Binder design against a SPOR domain

The target is a SPOR domain-containing protein from Xanthomonadaceae.

Target sequence: MGILLQVASFASRENANRALSQLASAGIVGASVSDIVSGGRTLWRLRVAAEDHGRATELASRIAGLGFGRPQIVKD

Starting binder sequence: SEKERIEIIELLEEIALKNPNRLLTLARYAKKQGKSEEIVKAFERAAKEYEGGNFVAWAEKQLKAYEKAGKSLKELLEFVKEFKKSQ

Computed backbone of the complex, before any changes:
Amino acid sequence: MGILLQVASFASRENANRALSQLASAGIVGASVSDIVSGGRTLWRLRVAAEDHGRATELASRIAGLGFGRPQIVKD
Amino acid sequence: SEKERIEIIELLEEIALKNPNRLLTLARYAKKQGKSEEIVKAFERAAKEYEGGNFVAWAEKQLKAYEKAGKSLKELLEFVKEFKKSQ
């Protein structure tokens, strides 16, 4: 059981991976990059898992502090 | 074209990734280089949209409108590339 936060979607896989590395450097683990086809093109989604809403709220604030904007809670 | 729109978005993502304020720097650069106020304001808003998490969808819409207005995406792409080189 857990909450999935979407940090950002990128048009470039390279940029998504750079963002993932930035999260890791800030001590944010459990991030992943996955693709999805949307509107006939591939987008690269950067997501982070949190155990519960309290952890998700804290994590969202930390990620926003790095300049990514506030992550959204998503369902797959 | 779609390829040009995607490439511009990718470059803007790269610029913002280090610090969204770099898109504001791009806006100031555009003003110094004599670009229209509309272009300057678009770059300023891109910084806000990046922080709001809506950047790709917003940017796609703006670039489609820019292209529909008969403006050159190729010239815009080269401009963004030149800014990136100057950094």

All structures and binding outcomes here are computed predictions, not measurements.

Problem: Is the interaction with the target likely to be reinforced by mutating Glu13 to Asp in the starting binder's first helix?

Solution: No, it is likely undermined. Glu13 lies against target Phe10 and Ala11 and hydrogen-bonds to Asn15 and the Ala11 backbone. With Asp, no reliable complex emerges. It keeps the charge but, one carbon shorter, probably cannot reach these partners. The starting binder remains the current lead.

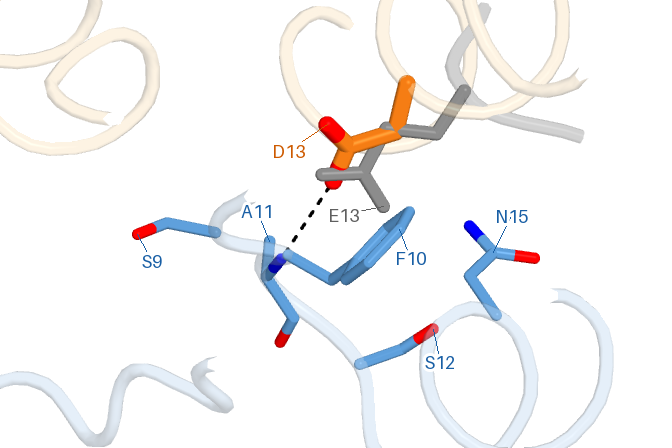
Glu13 to Asp near target Phe10, Ala11 and Asn15, with the old side chain gray, the new one orange and target residues blue. Throughout, dashed lines are the polar contacts of just the one model drawn; the text goes by what most predictions agree on, which may be fewer bonds.

Problem: Do Glu13 to Ile and Glu14 to Leu reduce the binder's predicted affinity?

Solution: Yes, they reduce it. Glu14 forms a salt bridge with target Arg18. Hydrocarbon side chains can supply neither that bridge nor Glu13's hydrogen bonds, which may explain why the binder's placement becomes uncertain.

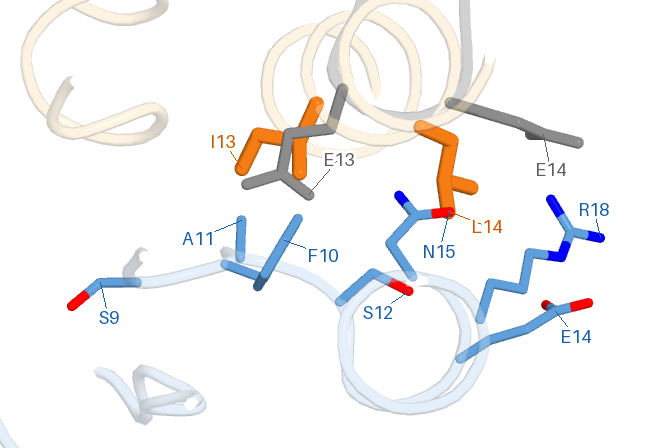
Glu13 to Ile and Glu14 to Leu, overlaid on the earlier pose near target Asn15 and Arg18.

Problem: Is the modelled effect of Glu14 to Met with Leu17 to Phe enhancing, neutral or detrimental?

Solution: Detrimental. Leu17, also in helix 1, nestles against target Phe10, Asn15 and Ala19. Phe may crowd that spot, while Met gives up the salt bridge. No dependable pose results, and either mutation could be responsible.

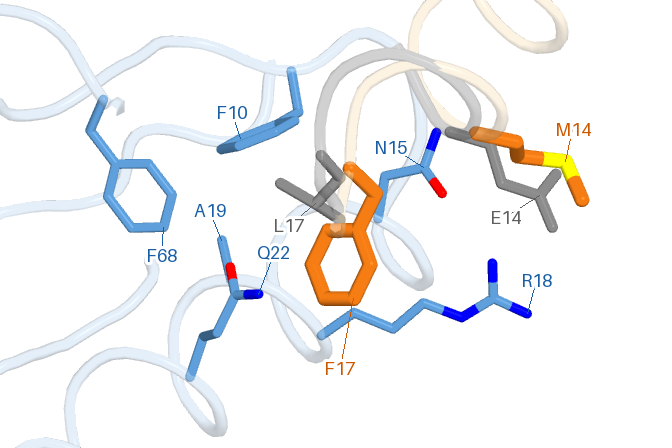
Leu17 to Phe and Glu14 to Met beside target Phe10, Arg18 and Ala19.

Problem: Is predicted binding diminished by Glu10 to Leu, Glu13 to Val and Leu17 to Ile?

Solution: Yes, diminished. Binder Glu10 rests on target Ala11 and Ser12 and shares a backbone hydrogen bond with Asn15. The mutations remove two carboxylates and reshape position 17, plausibly a poor match for this partly polar surface. The new contacts cannot be placed reliably.

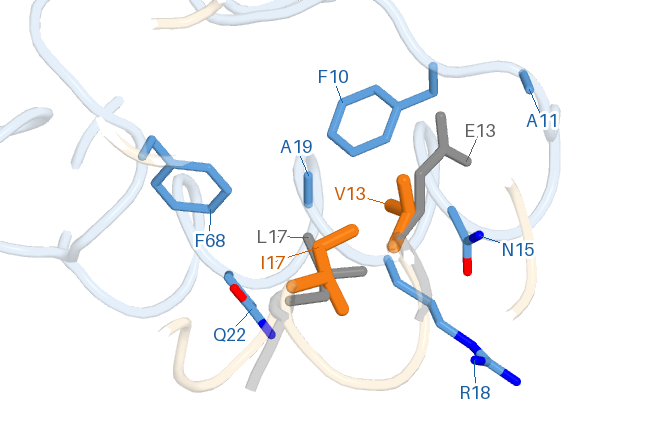
Leu17 to Ile and Glu13 to Val, overlaid on the earlier pose near target Phe10 and Asn15.

Problem: Is the interaction likely to be reinforced by Leu17 to Met, Tyr50 to Phe and Glu51 to Lys?

Solution: No, it is likely undermined. In helix 3, Tyr50 grazes target Phe10, Gly67 and Phe68, while Glu51 skims Phe68, Gly69 and Arg70. Flexible Met may fit less snugly than Leu, but with three mutations and no trustworthy pose, the cause stays open.

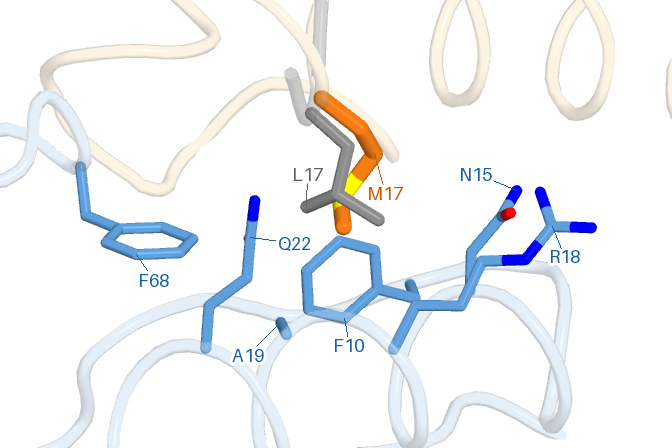
Leu17 to Met near target Phe10, Asn15 and Ala19.

Problem: Do Glu13 to Phe and Tyr50 to Leu reduce the expected affinity?

Solution: Yes, they reduce it. Phe cannot make Glu13's hydrogen bonds, and Leu offers less surface than Tyr to the target's two phenylalanines. Either could explain why the binder finds no convincing position.

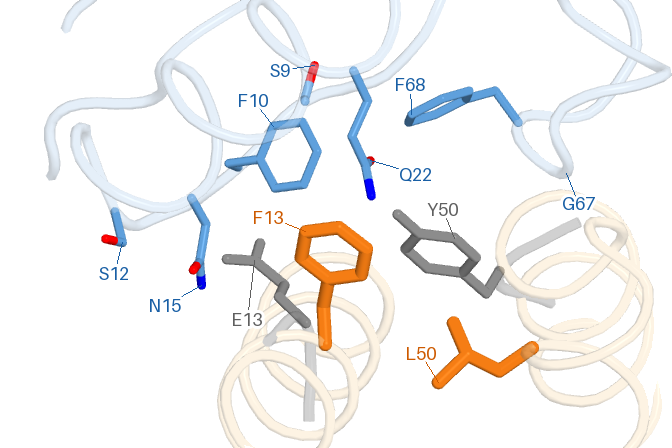
Glu13 to Phe and Tyr50 to Leu near target Phe10, Asn15 and Phe68.

Problem: How would you classify the predicted effect of Ile6 to Val, Glu13 to Ser and Glu14 to Asp: enhancing, neutral or detrimental?

Solution: Detrimental. Ile6 in helix 1 leans on target Arg41. All three side chains get shorter, and the complex becomes uncertain. As with Asp13, lost reach is a plausible reason.

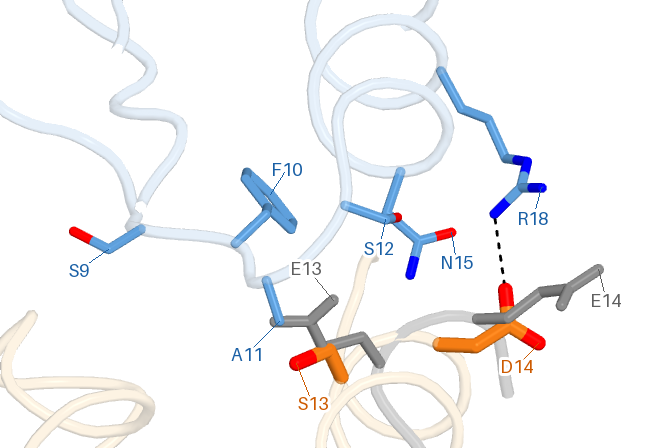
Glu13 to Ser and Glu14 to Asp facing target Ala11, Asn15 and Arg18.

Problem: Is modelled binding diminished in the design with Tyr50 to Trp and Glu51 to Arg?

Solution: No, it is enhanced. Trp50 packs against target Phe10, which Tyr only grazed, so its larger ring may fill a gap. Arg51 just brushes target Gly69 and Arg70, and binder Glu13 now also rests on Asn15. Neither mutation is tested alone, and both enter the current lead.

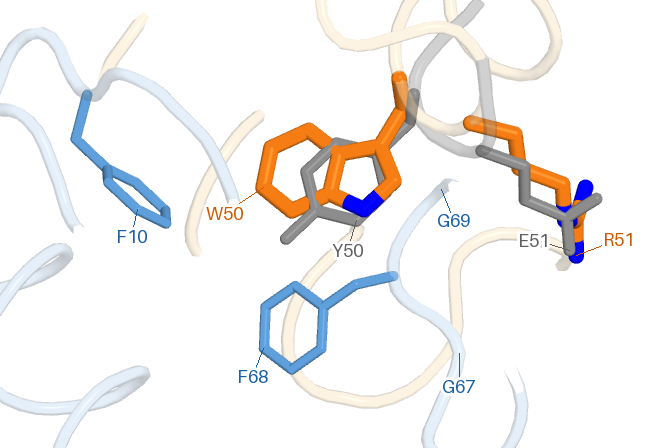
Tyr50 to Trp and Glu51 to Arg beside target Phe10 and Gly67 to Gly69.

Problem: Is the interaction likely to be reinforced by Ile6 to Thr and Glu10 to His?

Solution: Yes, it is likely reinforced. Thr6 turns simple packing on target Arg41 into a hydrogen bond. His10 keeps Glu's contacts with Ser12 and Asn15, adding packing on Ala11 and a hydrogen bond to its backbone. Binder Glu13 also bonds to the target's Ser12 backbone. This richer polar network probably helps, and both mutations are kept.

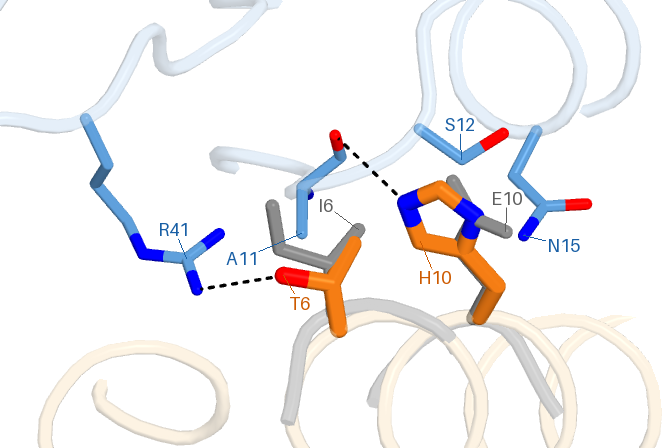
Glu10 to His and Ile6 to Thr near target Ala11, Ser12 and Arg41.

Problem: Do Glu4 to Ile and Arg5 to Ile, early in helix 1, reduce predicted affinity?

Solution: No, they raise it. Neither original residue contacts the target steadily, and afterwards only Ile5 brushes target Arg41. Removing a positive charge near that arginine might help, but the contacts explain little. Both join the current lead.

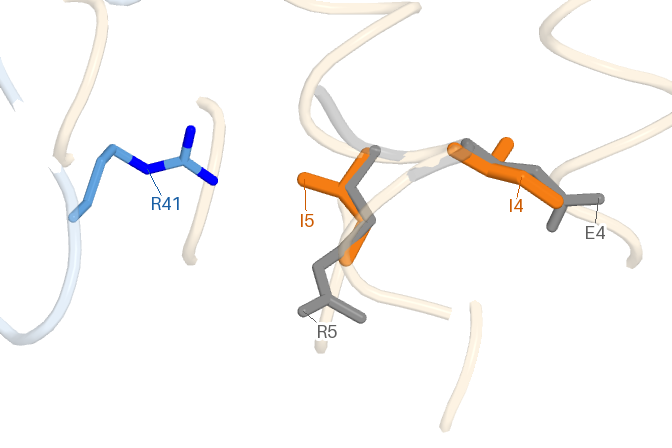
Arg5 to Ile and Glu4 to Ile, with target Arg41.

Problem: Is the computed effect of binder Arg22 to Lys, in helix 2, enhancing, neutral or detrimental?

Solution: Enhancing. Neither side chain holds a contact with the target, so the effect is presumably indirect. Binder Arg51 gains packing on target Ala8 and hydrogen bonds to the Ser9 and Phe68 backbones. Meanwhile, His10 loses its bond to target Ala11, Leu17 a backbone bond with Gln22, and Pro20 its packing on Gly67. Lys22 is carried forward.

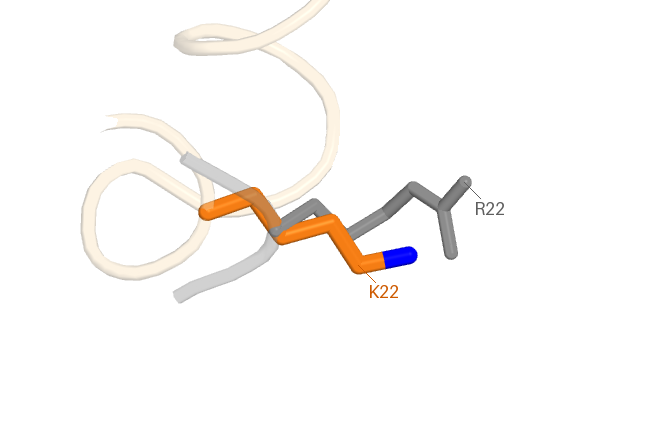
Arg22 to Lys, with no target residue close enough to draw.

Problem: Is predicted binding diminished by Arg28 to Lys in helix 2 with Glu38 to Ser in helix 3?

Solution: Yes, diminished. Neither position touches the target consistently, before or after, so contacts do not explain the loss. The current lead stands.

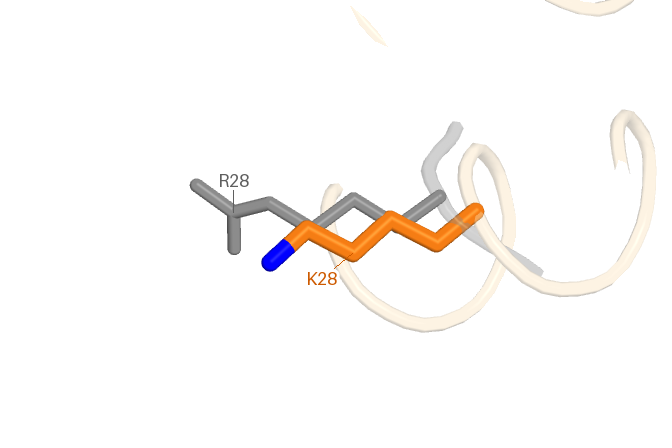
Arg28 to Lys, with no target residue within drawing range.

Problem: Is the interaction likely to be reinforced by Glu14 to Val and Gly53 to Ala?

Solution: No, it is likely undermined, and severely. Val14 trades the salt bridge with target Arg18 for glancing contact with Arg18 and Asn15. In a binder loop, Ala53 skims target Ser9 and Leu43 as Gly did, plus Gln6. The lost charge pair is the likelier cause, though Ala may also strain the loop.

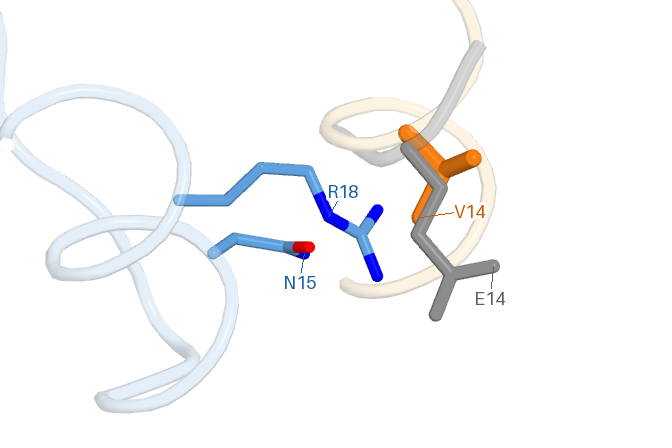
Glu14 to Val beside target Asn15 and Arg18.

Problem: Does Glu13 to Asp, made this time in the current lead, reduce the expected affinity?

Solution: Yes, it reduces it sharply. Glu13 by now hydrogen-bonds to target Asn15 and the backbones of both Ala11 and Ser12. Asp again yields no credible pose, suggesting that charge cannot make up for length.

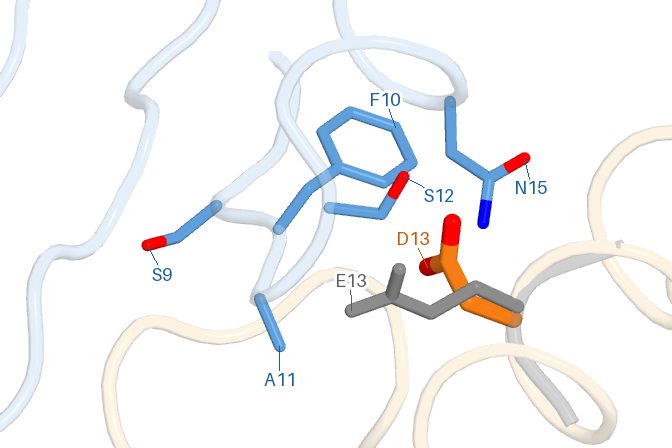
Glu13 to Asp, overlaid on the earlier pose near target Ala11, Ser12 and Asn15.

Problem: How would you classify the modelled effect of Arg28 to Lys, Glu38 to Ser and, in helix 5, Phe79 to Leu: enhancing, neutral or detrimental?

Solution: Enhancing. The first two alone set this same lead back, so Leu79 makes the difference, at least in their company. None contacts the target steadily, so the binder's own packing may shift. His10 and Leu17 regain their bonds with target Ala11 and Gln22, while Arg51 gives up its Ala8, Ser9 and Phe68 contacts to settle on Gly69. All three mutations are kept.

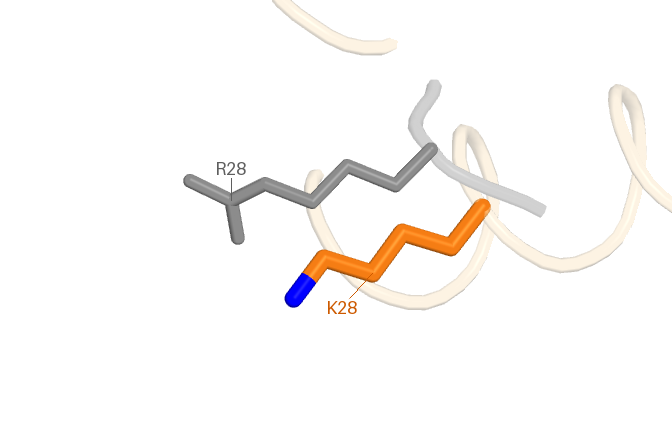
Arg28 to Lys, with no target residue near enough to show.

Problem: Is predicted binding diminished in the design with His10 to Glu and Leu17 to Phe?

Solution: Yes, greatly diminished. Glu10 still rests on target Ala11 and Ser12 but loses both of His's hydrogen bonds. Phe17 keeps target Phe10 and Asn15 and meets Arg18, but loses Ala19, Phe68 and the Gln22 bond. Binder Glu13 also loses its bond to Ser12, and new contacts from Ile9 and Arg51 evidently do not compensate. The bulky ring may push the helix out of place, though the two effects are not separated.

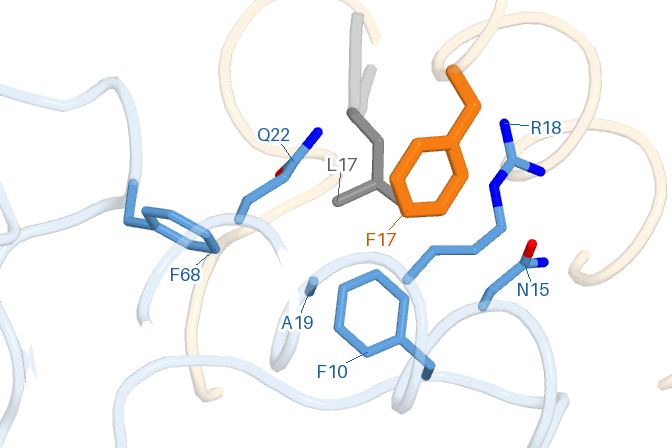
Leu17 to Phe among target Phe10, Arg18, Ala19 and Phe68.

Problem: Is the interaction likely to be reinforced by Ile5 to Thr, Glu13 to Asp and Trp50 to His?

Solution: No, it is likely much weakened. Ile5 only brushes target Arg41, but Trp50 now covers Phe10 and Phe68 and hydrogen-bonds to the Gly67 backbone, a span that smaller His may not manage. No reliable pose remains, though Asp13 alone could account for that.

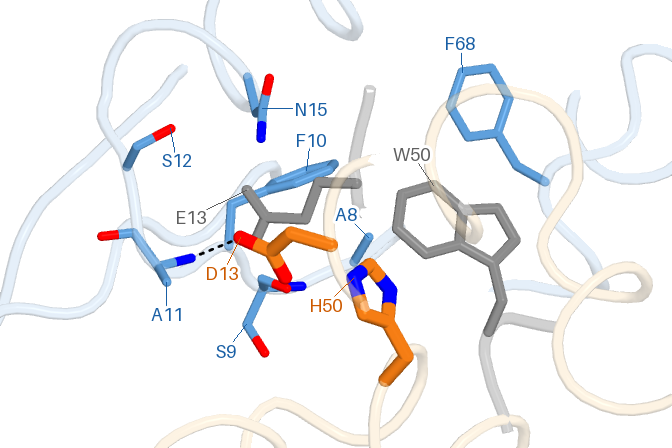
Glu13 to Asp and Trp50 to His near target Phe10, Asn15 and Phe68.

The best design overall is the lead that gained Lys28, Ser38 and Leu79. It also carries Ile4, Ile5, Thr6, His10, Lys22, Trp50 and Arg51. Its interface is confidently modelled, and it is predicted to bind far better than the starting binder.

Final binder sequence: SEKIITEIIHLLEEIALKNPNKLLTLAKYAKKQGKSESIVKAFERAAKEWRGGNFVAWAEKQLKAYEKAGKSLKELLELVKEFKKSQ

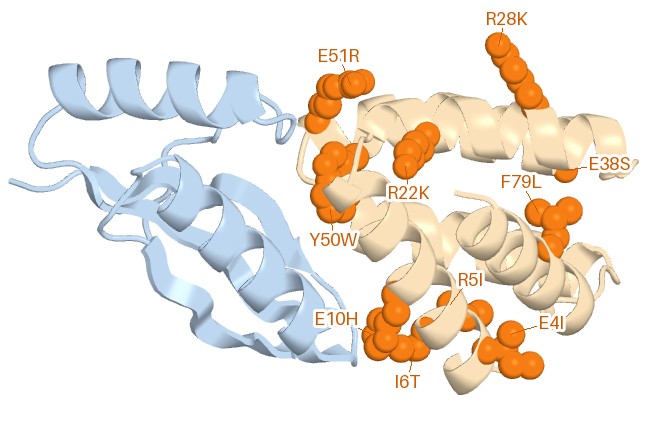
The final complex, with the target pale blue, the binder pale orange and side chains that differ from the start as orange spheres.

The predictions favor a binder that covers the target's Phe10 and Phe68 and satisfies the polar groups nearby. Leu17 and a large aromatic, Trp50, cover both rings, with Val56 against target Phe10, Ala11 and Leu43. Pro20 and Arg51 rest on target Gly67 and Gly69.

On the polar side, the clearest preference is for full-length Glu13, reaching target Asn15 and the Ala11 and Ser12 backbones, with His10 bonding alongside. Target Arg18 is paired with Glu14, and target Arg41 with Thr6's hydroxyl and a salt bridge from Glu60.

The predictions argue against shortening Glu13 or Glu14, making either hydrophobic, or replacing Leu17, although only Asp13 is tested alone. Positions away from the interface also shift predicted binding, in ways that contacts do not readily explain.